Nanobody substitutions against a Ruminococcus LytR/AlgR family regulator

The starting design was a nanobody modelled against one edge of a LytR/AlgR family response regulator transcription factor from Ruminococcus sp., mainly through CDR2 and nearby framework. All structures and binding effects here were computed, not measured.

Target: MVLENREQGRISVKLRDVTYIESNSHSIIYHFANNKDTIAVRDSIGEIEEAYRKFDFIRVHKKHIVNLKYVFNISRSNETVIFKSGSELPMSRGYKNAVDDALTEYLRRK

Starting nanobody: DVQLVESGGGLVQPGGSLRLSCAASESISSIKTIAWYRQGPGEQRELVAVILNKGGKAYADSVKGRFTISRDNAKNMVYLLMSNLRPEDTAVYYCNRGGKPPWGQGTQVTVSS

Modelled complex:
């Protein structure tokens, strides 16, 4: 896929390398595996959520979408998504059941 | 910088038990995530168990029910109790805060008959 911003122009990236996506005001920030720098673009988190659902991305927070490929587990009591790297992101209470179901289904298929 | 030092590894027979220790140079009470990782020969380092500062725990499926992570904030210690050990648990084990460098030297666990 190709991402574009004013500072870097057009950047070709592999969606499989994206660990999570976050919203910060008017910017959507793509985070990558293997310590690559983030890429920020102007976009809508709701449209990204719909577009990437078929690639095992799930919304976990009003500001966060995670790639299930990189998820180690969730903690419902701590309201946290834990990545295979050991890093973590908050998960909103309203998303807990949907995230749990999505992770369970993902692990069943893989 | 908080330094985390692993100890307690060794050679054990299949079905045996070991307790790994992770000693911190400073207070761990404010550290959100401390975890145990392992790296077998020719393999990438993998997350084994996580403990959050509010008490939440998570385990890799391969060790669930056999390994228990715990933390003692008063002693600045994190532990990994490993039970019913198997040859595939053979690895260098590391404790770390959220997968961030620097990494310690690790402690070798070898499960062999």
């Amino acid at each position: 896929m190709v991402l574009e911003n004013r500072e870097q122009g057009r950047i070709s990236v592999k969606l499989r390398d994206v660990t999570y996506i976050e919203s910060n005001s008017h910017s959507i920030i793509y985070h990558f595996a293997n310590n690559k720098d983030t890429i920020a673009v102007r976009d809508s988190i709701g449209e990204i959520e719909e577009a990437y659902r078929k690639f095992d991305f799930i919304r976990v927070h009003k500001k966060h979408i995670v790639n299930l490929k990189y998820v180690f587990n969730i903690s419902r009591s701590n309201e946290t998504v834990i990545f295979k790297s050991g890093s973590e992101l908050p998960m909103s209470r309203g998303y807990k059941n949907a995230v749990d179901d999505a992770l369970t289904e993902y692990l069943r298929r893989k | 910088d908080v330094q985390l030092v692993e100890s307690g590894g060794g050679l054990v027979q299949p079905g045996g038990s070991l307790r790994l220790s992770c000693a911190a140079s400073e207070s761990i009470s404010s550290i959100k995530t401390i975890a145990w990782y392992r790296q077998g020969p020719g393999e990438q380092r993998e997350l084994v168990a996580v403990i959050l500062n509010k008490g939440g725990k998570a385990y890799a499926d391969s060790v669930k029910g056999r390994f228990t992570i715990s933390r003692d904030n008063a002693k600045n210690m994190v532990y990994l109790l490993m039970s019913n050990l198997r040859p595939e648990d053979t690895a260098v084990y590391y404790c770390n805060r959220g997968g961030k460098p620097p990494w310690g030297q690790g402690t070798q666990v070898t499960v062999s008959s």

Numbering runs sequentially along each chain, without an antibody scheme. Residues numbered 72 to 88 below are the target's, and all others are the nanobody's. In the framework, Tyr37 hydrogen-bonded to the target's Ser85 backbone, Leu47 lay against Phe72 and Lys84, and Ala60 met Phe72. CDR2 stretched from the target's Phe72 and Ile82 to the loop holding Asn78. Each variant was compared with its parent, the best design at that point.

1. Lysine 32 to arginine was paired with lysine 54 to asparagine. The lysines had only grazed the target's Glu88 and Asn78, respectively. The variant was predicted to perform worse than the parent. It had no reliable pose, so contacts could not explain the loss.

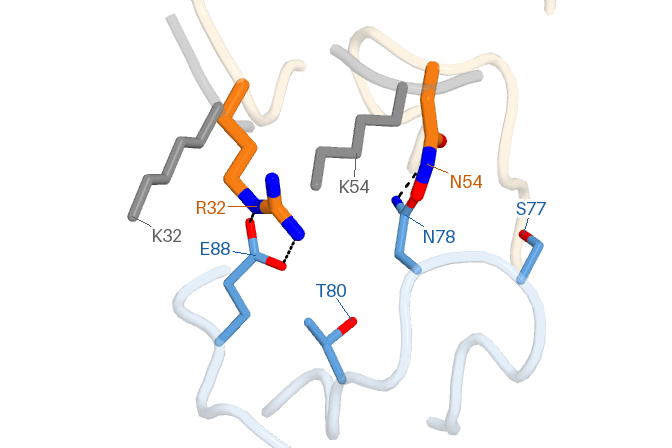
Lysine 32 to arginine and lysine 54 to asparagine near Asn78 and Glu88, with old side chains gray, new ones orange and target residues blue. Each close-up shows one of several predicted models, with close polar atoms joined by dashes; the description keeps to bonds found in a majority of the models.

2. Glycine 56 to leucine came with glycine 98 to glutamine. The Gly56 backbone had hydrogen-bonded to Asn78, while Gly98 in CDR3 skimmed Ser85 to Ser87. The pair likely disfavored complex formation strongly. Placement was uncertain, but leucine may have been a poor match for the polar target loop.

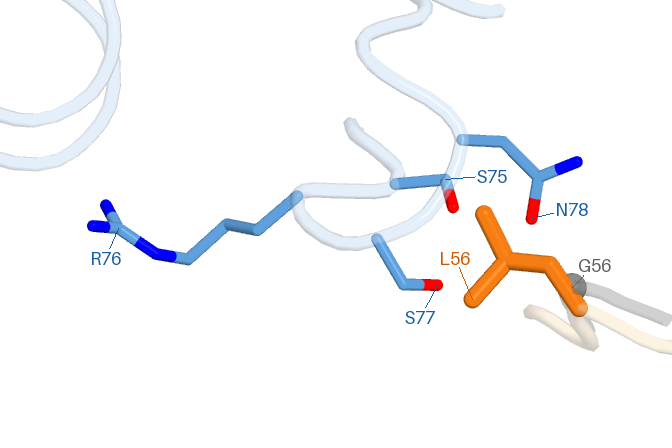
Glycine 56 to leucine near Ser75 to Asn78, overlaid on the parent's pose.

3. The substitutions were valine 50 to isoleucine, leucine 52 to lysine and glycine 99 to serine. Val50 had rested on Phe72 and Ile82, Leu52 on Asn78 and Thr80, and Gly99 had brushed Ser85. Predicted affinity fell sharply. No dependable pose emerged, though a partly buried charge at 52 could have been costly.

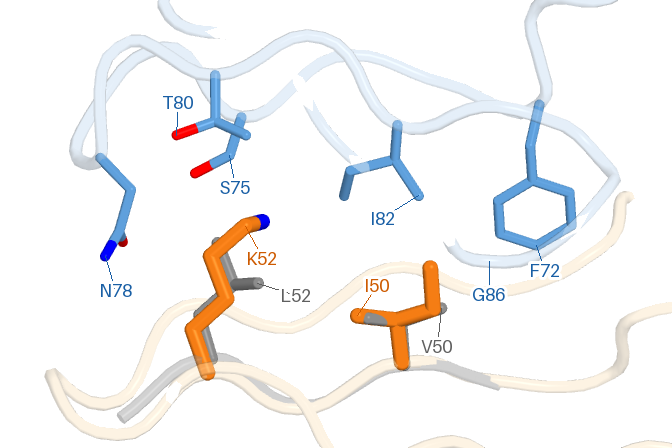
Leucine 52 to lysine and valine 50 to isoleucine near Phe72, Thr80 and Ile82, overlaid on the parent's pose.

4. Valine 50 to isoleucine joined glycine 56 to isoleucine and glycine 98 to lysine. These sites had met Phe72 and Ile82, Asn78, and the stretch around Gly86, respectively. The variant was computed to do worse than the parent. Its pose was unresolved, although it again put a hydrophobic group beside the polar loop.

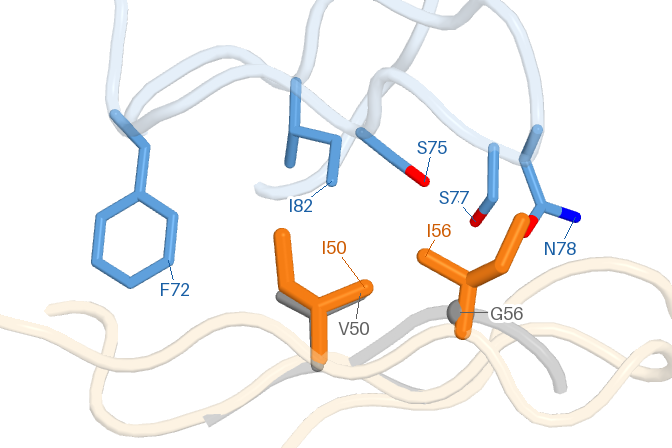
Glycine 56 to isoleucine and valine 50 to isoleucine near Phe72, Asn78 and Ile82, overlaid on the parent's pose.

5. Leucine 52 to phenylalanine accompanied lysine 54 to serine. Leu52 had contacted Asn78 and Thr80, and Lys54 had just reached Asn78. Together they likely disfavored complex formation. Without a trustworthy pose, neither could be singled out.

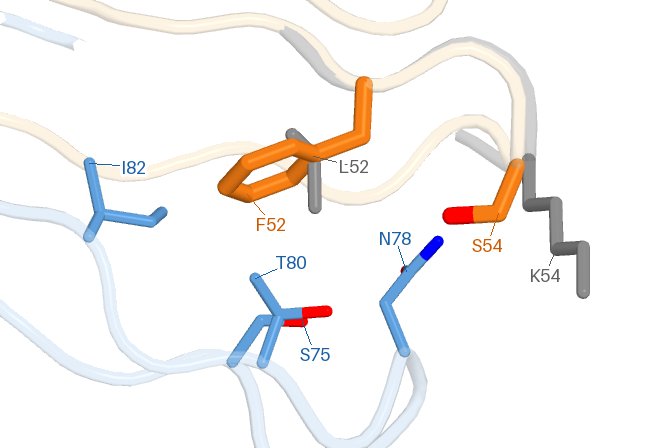
Leucine 52 to phenylalanine and lysine 54 to serine near Asn78 and Thr80, overlaid on the parent's pose.

6. This variant combined lysine 32 to arginine, threonine 33 to leucine and alanine 58 to histidine. Both CDR1 residues had grazed Glu88, Thr33 also Gly86, while Ala58 sat on Phe72 and Asn73. Predicted affinity rose, and it became the parent. Arg32 formed a salt bridge with Glu88, and Leu33 packed against Ile82 and Glu88. His58 added contacts with Ser75 and Ile82 and a hydrogen bond to Asn73. Lys54 settled onto Asn78. This fuller coverage probably outweighed losing the Gly56 hydrogen bond and the Ala60 contact.

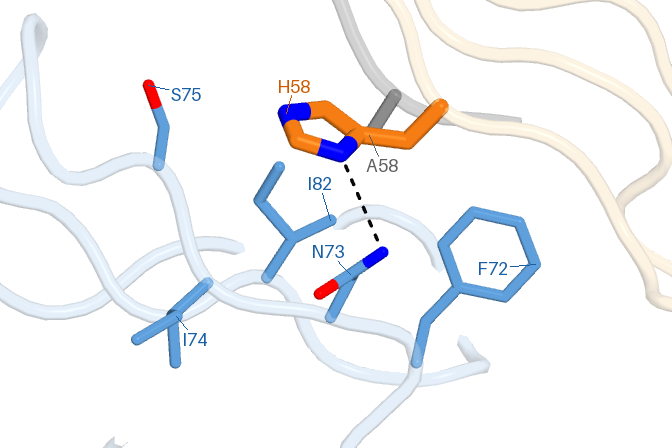
Alanine 58 to histidine near Phe72, Asn73, Ser75 and Ile82.

7. The substitutions were leucine 33 to phenylalanine, asparagine 53 to tyrosine and lysine 54 to asparagine. Leu33 had touched Ile82 and Glu88, and the other two Asn78, Asn53 only faintly. The variant was predicted to perform far worse than the parent. It lacked a credible pose, possibly because the new rings crowded the interface.

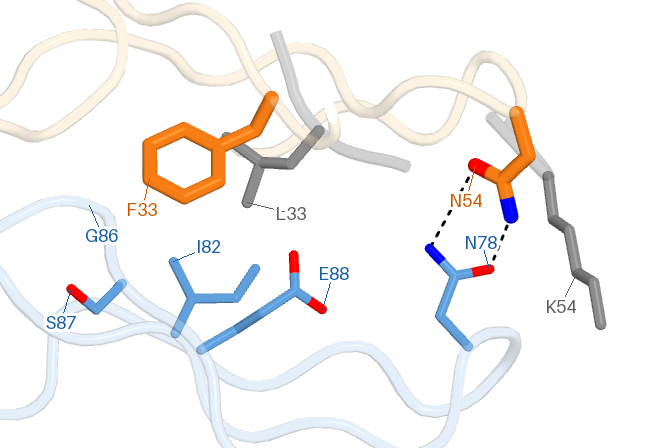
Leucine 33 to phenylalanine and lysine 54 to asparagine near Asn78, Ile82 and Glu88.

8. Leucine 52 to phenylalanine was paired with lysine 54 to asparagine. Both old residues had leaned on Asn78. The pair likely favored complex formation strongly and was carried forward. Phe52 spread across Ser75, Asn78, Thr80, Ile82 and Glu88, and Asn54 hydrogen-bonded to Asn78. Ala60 regained Phe72, while Leu33 left Ile82. The ring plausibly covered the strand surface better than leucine. Both substitutions had appeared in losing variants, so their value seemed to depend on their neighbors.

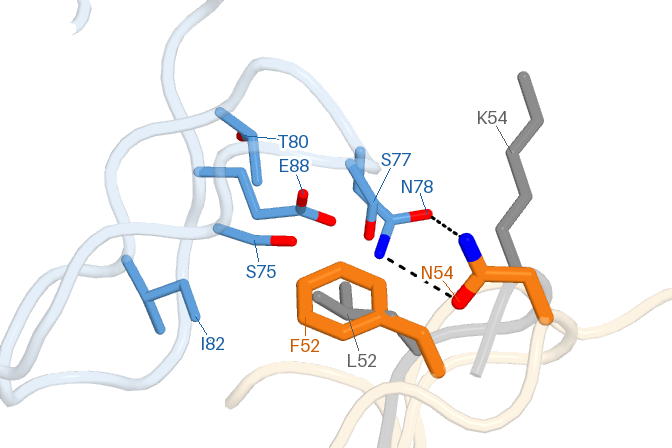
Leucine 52 to phenylalanine and lysine 54 to asparagine near Ser75, Asn78, Thr80 and Ile82.

9. This variant carried arginine 32 to glutamine, leucine 33 to arginine and phenylalanine 52 to tyrosine. Arg32 had bonded to Glu88 and the Asn78 backbone, Leu33 had touched Glu88, and Phe52 had covered the patch around Thr80. Predicted affinity dropped steeply. No clear pose remained, but neutral glutamine could not have kept the salt bridge.

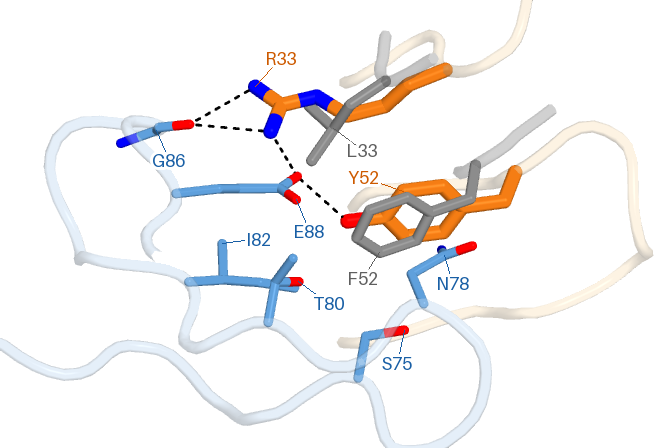
Phenylalanine 52 to tyrosine and leucine 33 to arginine near Thr80, Ile82 and Glu88.

10. Histidine 58 to alanine came with tyrosine 59 to proline. His58 had packed against Asn73, Ser75 and Ile82, while Tyr59 scarcely met Phe72. The variant was expected to perform worse than the parent. Ala58 reached only Asn73, and Tyr37 lost its packing on Ser85. A new hydrogen bond from the Pro59 backbone to Asn73 apparently did not compensate.

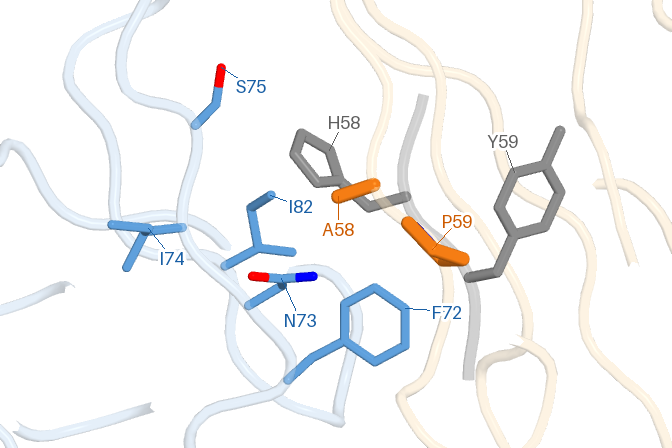
Histidine 58 to alanine and tyrosine 59 to proline near Phe72, Asn73, Ser75 and Ile82.

11. The substitutions were arginine 32 to glutamine, tyrosine 59 to phenylalanine and glycine 98 to methionine. Arg32 had held Glu88 and Asn78, Tyr59 had grazed Phe72, and Gly98 had shared a backbone hydrogen bond with Ser87. They likely disfavored complex formation strongly. The pose was uncertain, with the missing charge at 32 again a possible cause.

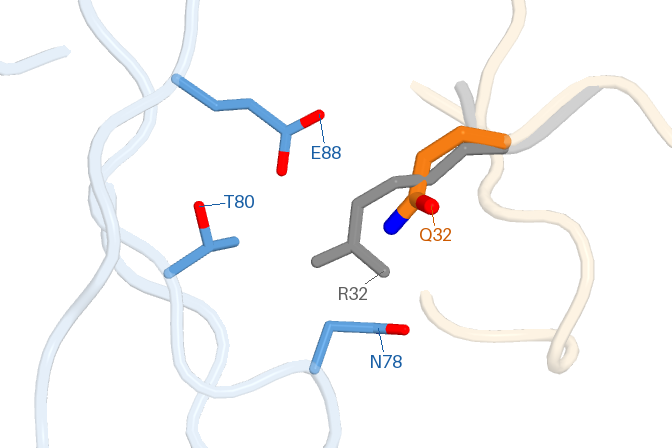
Arginine 32 to glutamine near Asn78, Thr80 and Glu88, overlaid on the parent's pose.

12. Phenylalanine 52 to leucine joined histidine 58 to tyrosine and tyrosine 59 to valine. Phe52 and His58 had both covered Ser75 and Ile82, and Tyr59 had brushed Phe72. The prediction was a large affinity loss. No firm pose was found, though changing both rings may have disrupted the central packing.

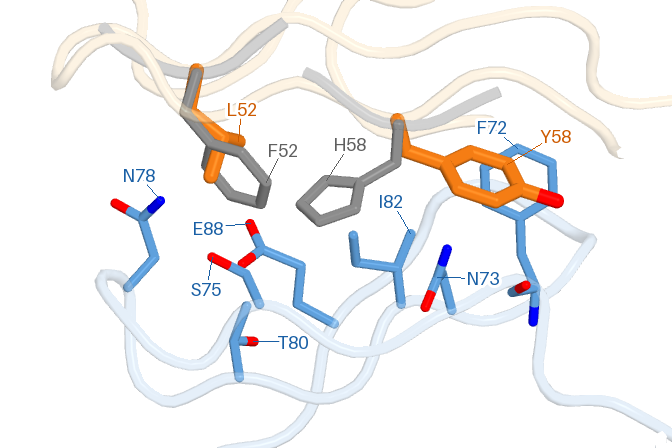
Phenylalanine 52 to leucine and histidine 58 to tyrosine near Asn73, Ser75 and Ile82, overlaid on the parent's pose.

13. This variant combined arginine 32 to leucine, leucine 33 to phenylalanine and tyrosine 59 to tryptophan. The first two had engaged Glu88, Arg32 also Asn78, and Tyr59 had skimmed Phe72. It was predicted to perform far worse than the parent. It could not be placed reliably, perhaps because CDR1 now offered the acidic Glu88 only hydrophobic groups at these sites.

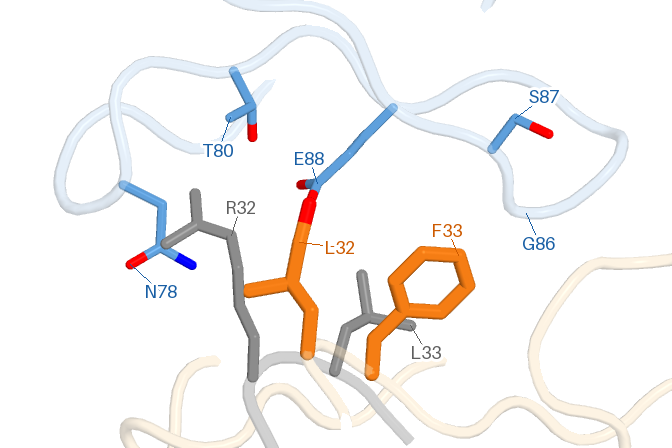
Arginine 32 to leucine and leucine 33 to phenylalanine near Asn78 and Glu88.

14. The substitutions were asparagine 53 to serine, glycine 56 to glutamate and proline 101 to aspartate. None of the old residues had held a steady target contact. The set likely favored complex formation and became the parent. Glu56 hydrogen-bonded to Ser75, Ser77 and Asn78, whose hydroxyl and amide groups suit a carboxylate. Ser53 and Asp101 made no lasting contact, so Glu56 was the plausible contributor, though it was never tested alone.

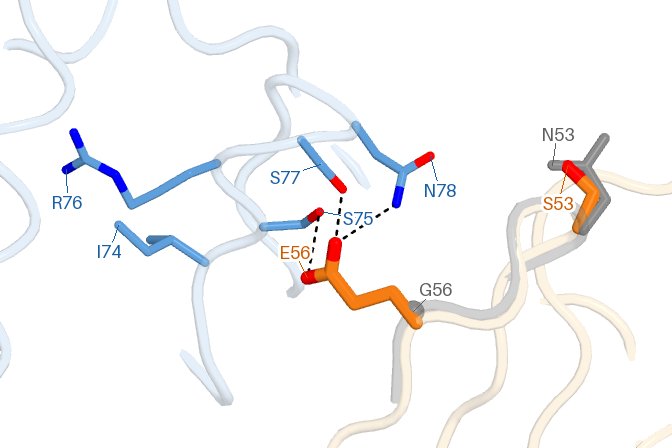
Glycine 56 to glutamate and asparagine 53 to serine near Ser75, Ser77 and Asn78.

15. Valine 50 to isoleucine accompanied histidine 58 to tryptophan. Val50 had rested on Phe72, while His58 bonded to Asn73 and touched Ile82. Computed affinity fell sharply. There was no dependable pose, and two larger side chains may have overfilled this region.

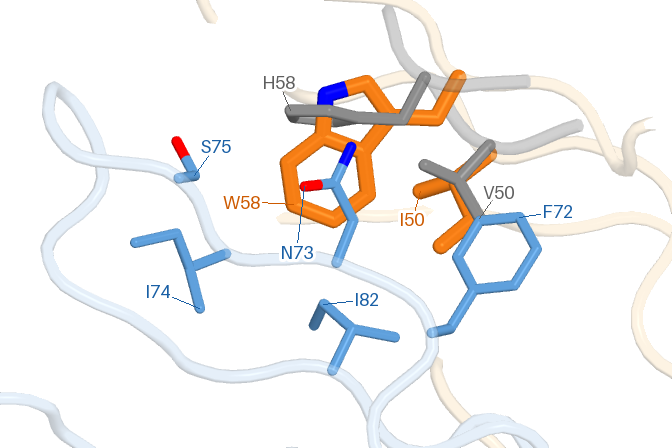
Histidine 58 to tryptophan and valine 50 to isoleucine near Phe72, Asn73 and Ile82.

16. This variant carried arginine 32 to threonine, glycine 98 to proline and glycine 99 to lysine. Arg32 had bonded to Glu88 and Asn78, and the glycines had hovered near Ser85. It was predicted to perform far worse than the parent. Thr32 made no steady contact, and Ala60 left Phe72. Pro98 met Gly86 and Lys99 grazed Ser87, probably too little to replace the arginine's bonds.

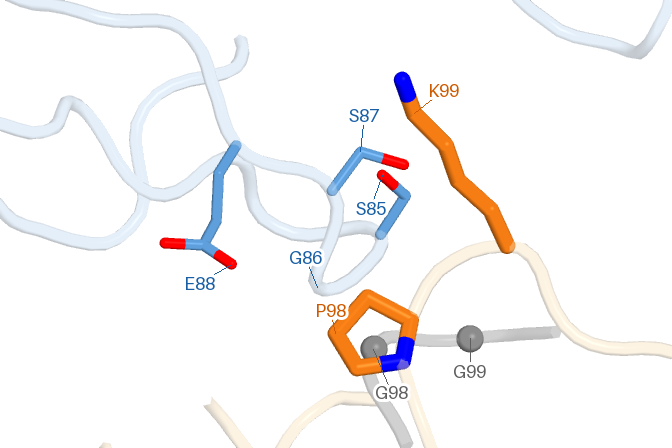
Glycine 98 to proline and glycine 99 to lysine near Ser85 to Glu88.

17. Glutamate 56 to lysine joined tyrosine 59 to phenylalanine and glycine 99 to serine. Glu56 had bonded to Ser75, Ser77 and Asn78, while the others brushed Phe72 and Ser85, respectively. They likely disfavored complex formation strongly. The pose was unresolved, but lysine could not have accepted hydrogen bonds as the carboxylate did.

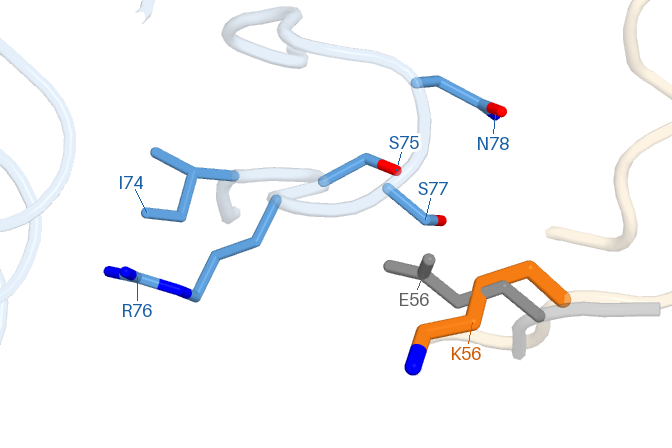
Glutamate 56 to lysine near Ser75 to Asn78.

18. Phenylalanine 52 to tyrosine was paired with glycine 98 to tyrosine. Phe52 had covered Ser75, Asn78, Thr80 and Ile82, and Gly98 had skimmed Ser85 to Ser87. Predicted affinity dropped steeply. Tyr52 hydrogen-bonded to Thr80 and Glu88, Tyr98 packed against Ile82, Gly86 and Glu88, and His58 bonded to the Ile74 backbone. However, Arg32 and Asn54 lost their bonds to Asn78, and Tyr37 its packing on Ser85. The new contacts may have displaced more valuable ones.

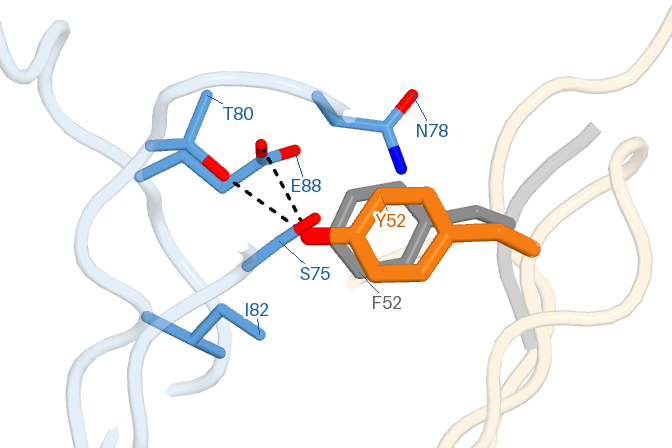
Phenylalanine 52 to tyrosine near Thr80, Ile82 and Glu88.

Variant 14 was the best overall, accumulating the substitutions of variants 6, 8 and 14. It had a confidently modelled interface and was predicted to bind far better than the start.

Final nanobody: DVQLVESGGGLVQPGGSLRLSCAASESISSIRLIAWYRQGPGEQRELVAVIFSNGEKHYADSVKGRFTISRDNAKNMVYLLMSNLRPEDTAVYYCNRGGKDPWGQGTQVTVSS

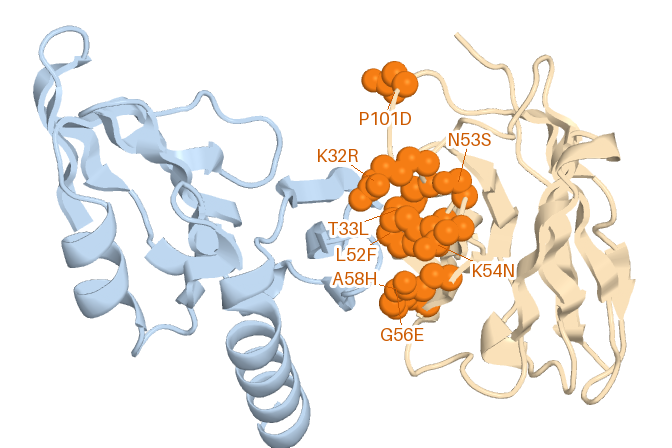
The final complex, with the target pale blue, the nanobody pale orange and side chains differing from the start as orange spheres.

The predictions favored a hydrophobic center with polar partners around it. Nanobody Leu47, Val50 and Ala60 met the target's Phe72, Phe52 covered Thr80 and Ile82, and Tyr37 held Ser85. Around these, the preferred side chains were arginine at 32 for Glu88, leucine beside it at 33, histidine at 58 for Asn73, and asparagine at 54 with glutamate at 56 for the Ser75 to Asn78 stretch.

The predictions argued against removing Arg32, enlarging Val50, placing phenylalanine at 33 or tyrosine at 52, replacing His58, using hydrophobic or positive residues at 56, and altering Tyr59, Gly98 or Gly99. Every variant carried several substitutions, so these preferences were inferred from combinations.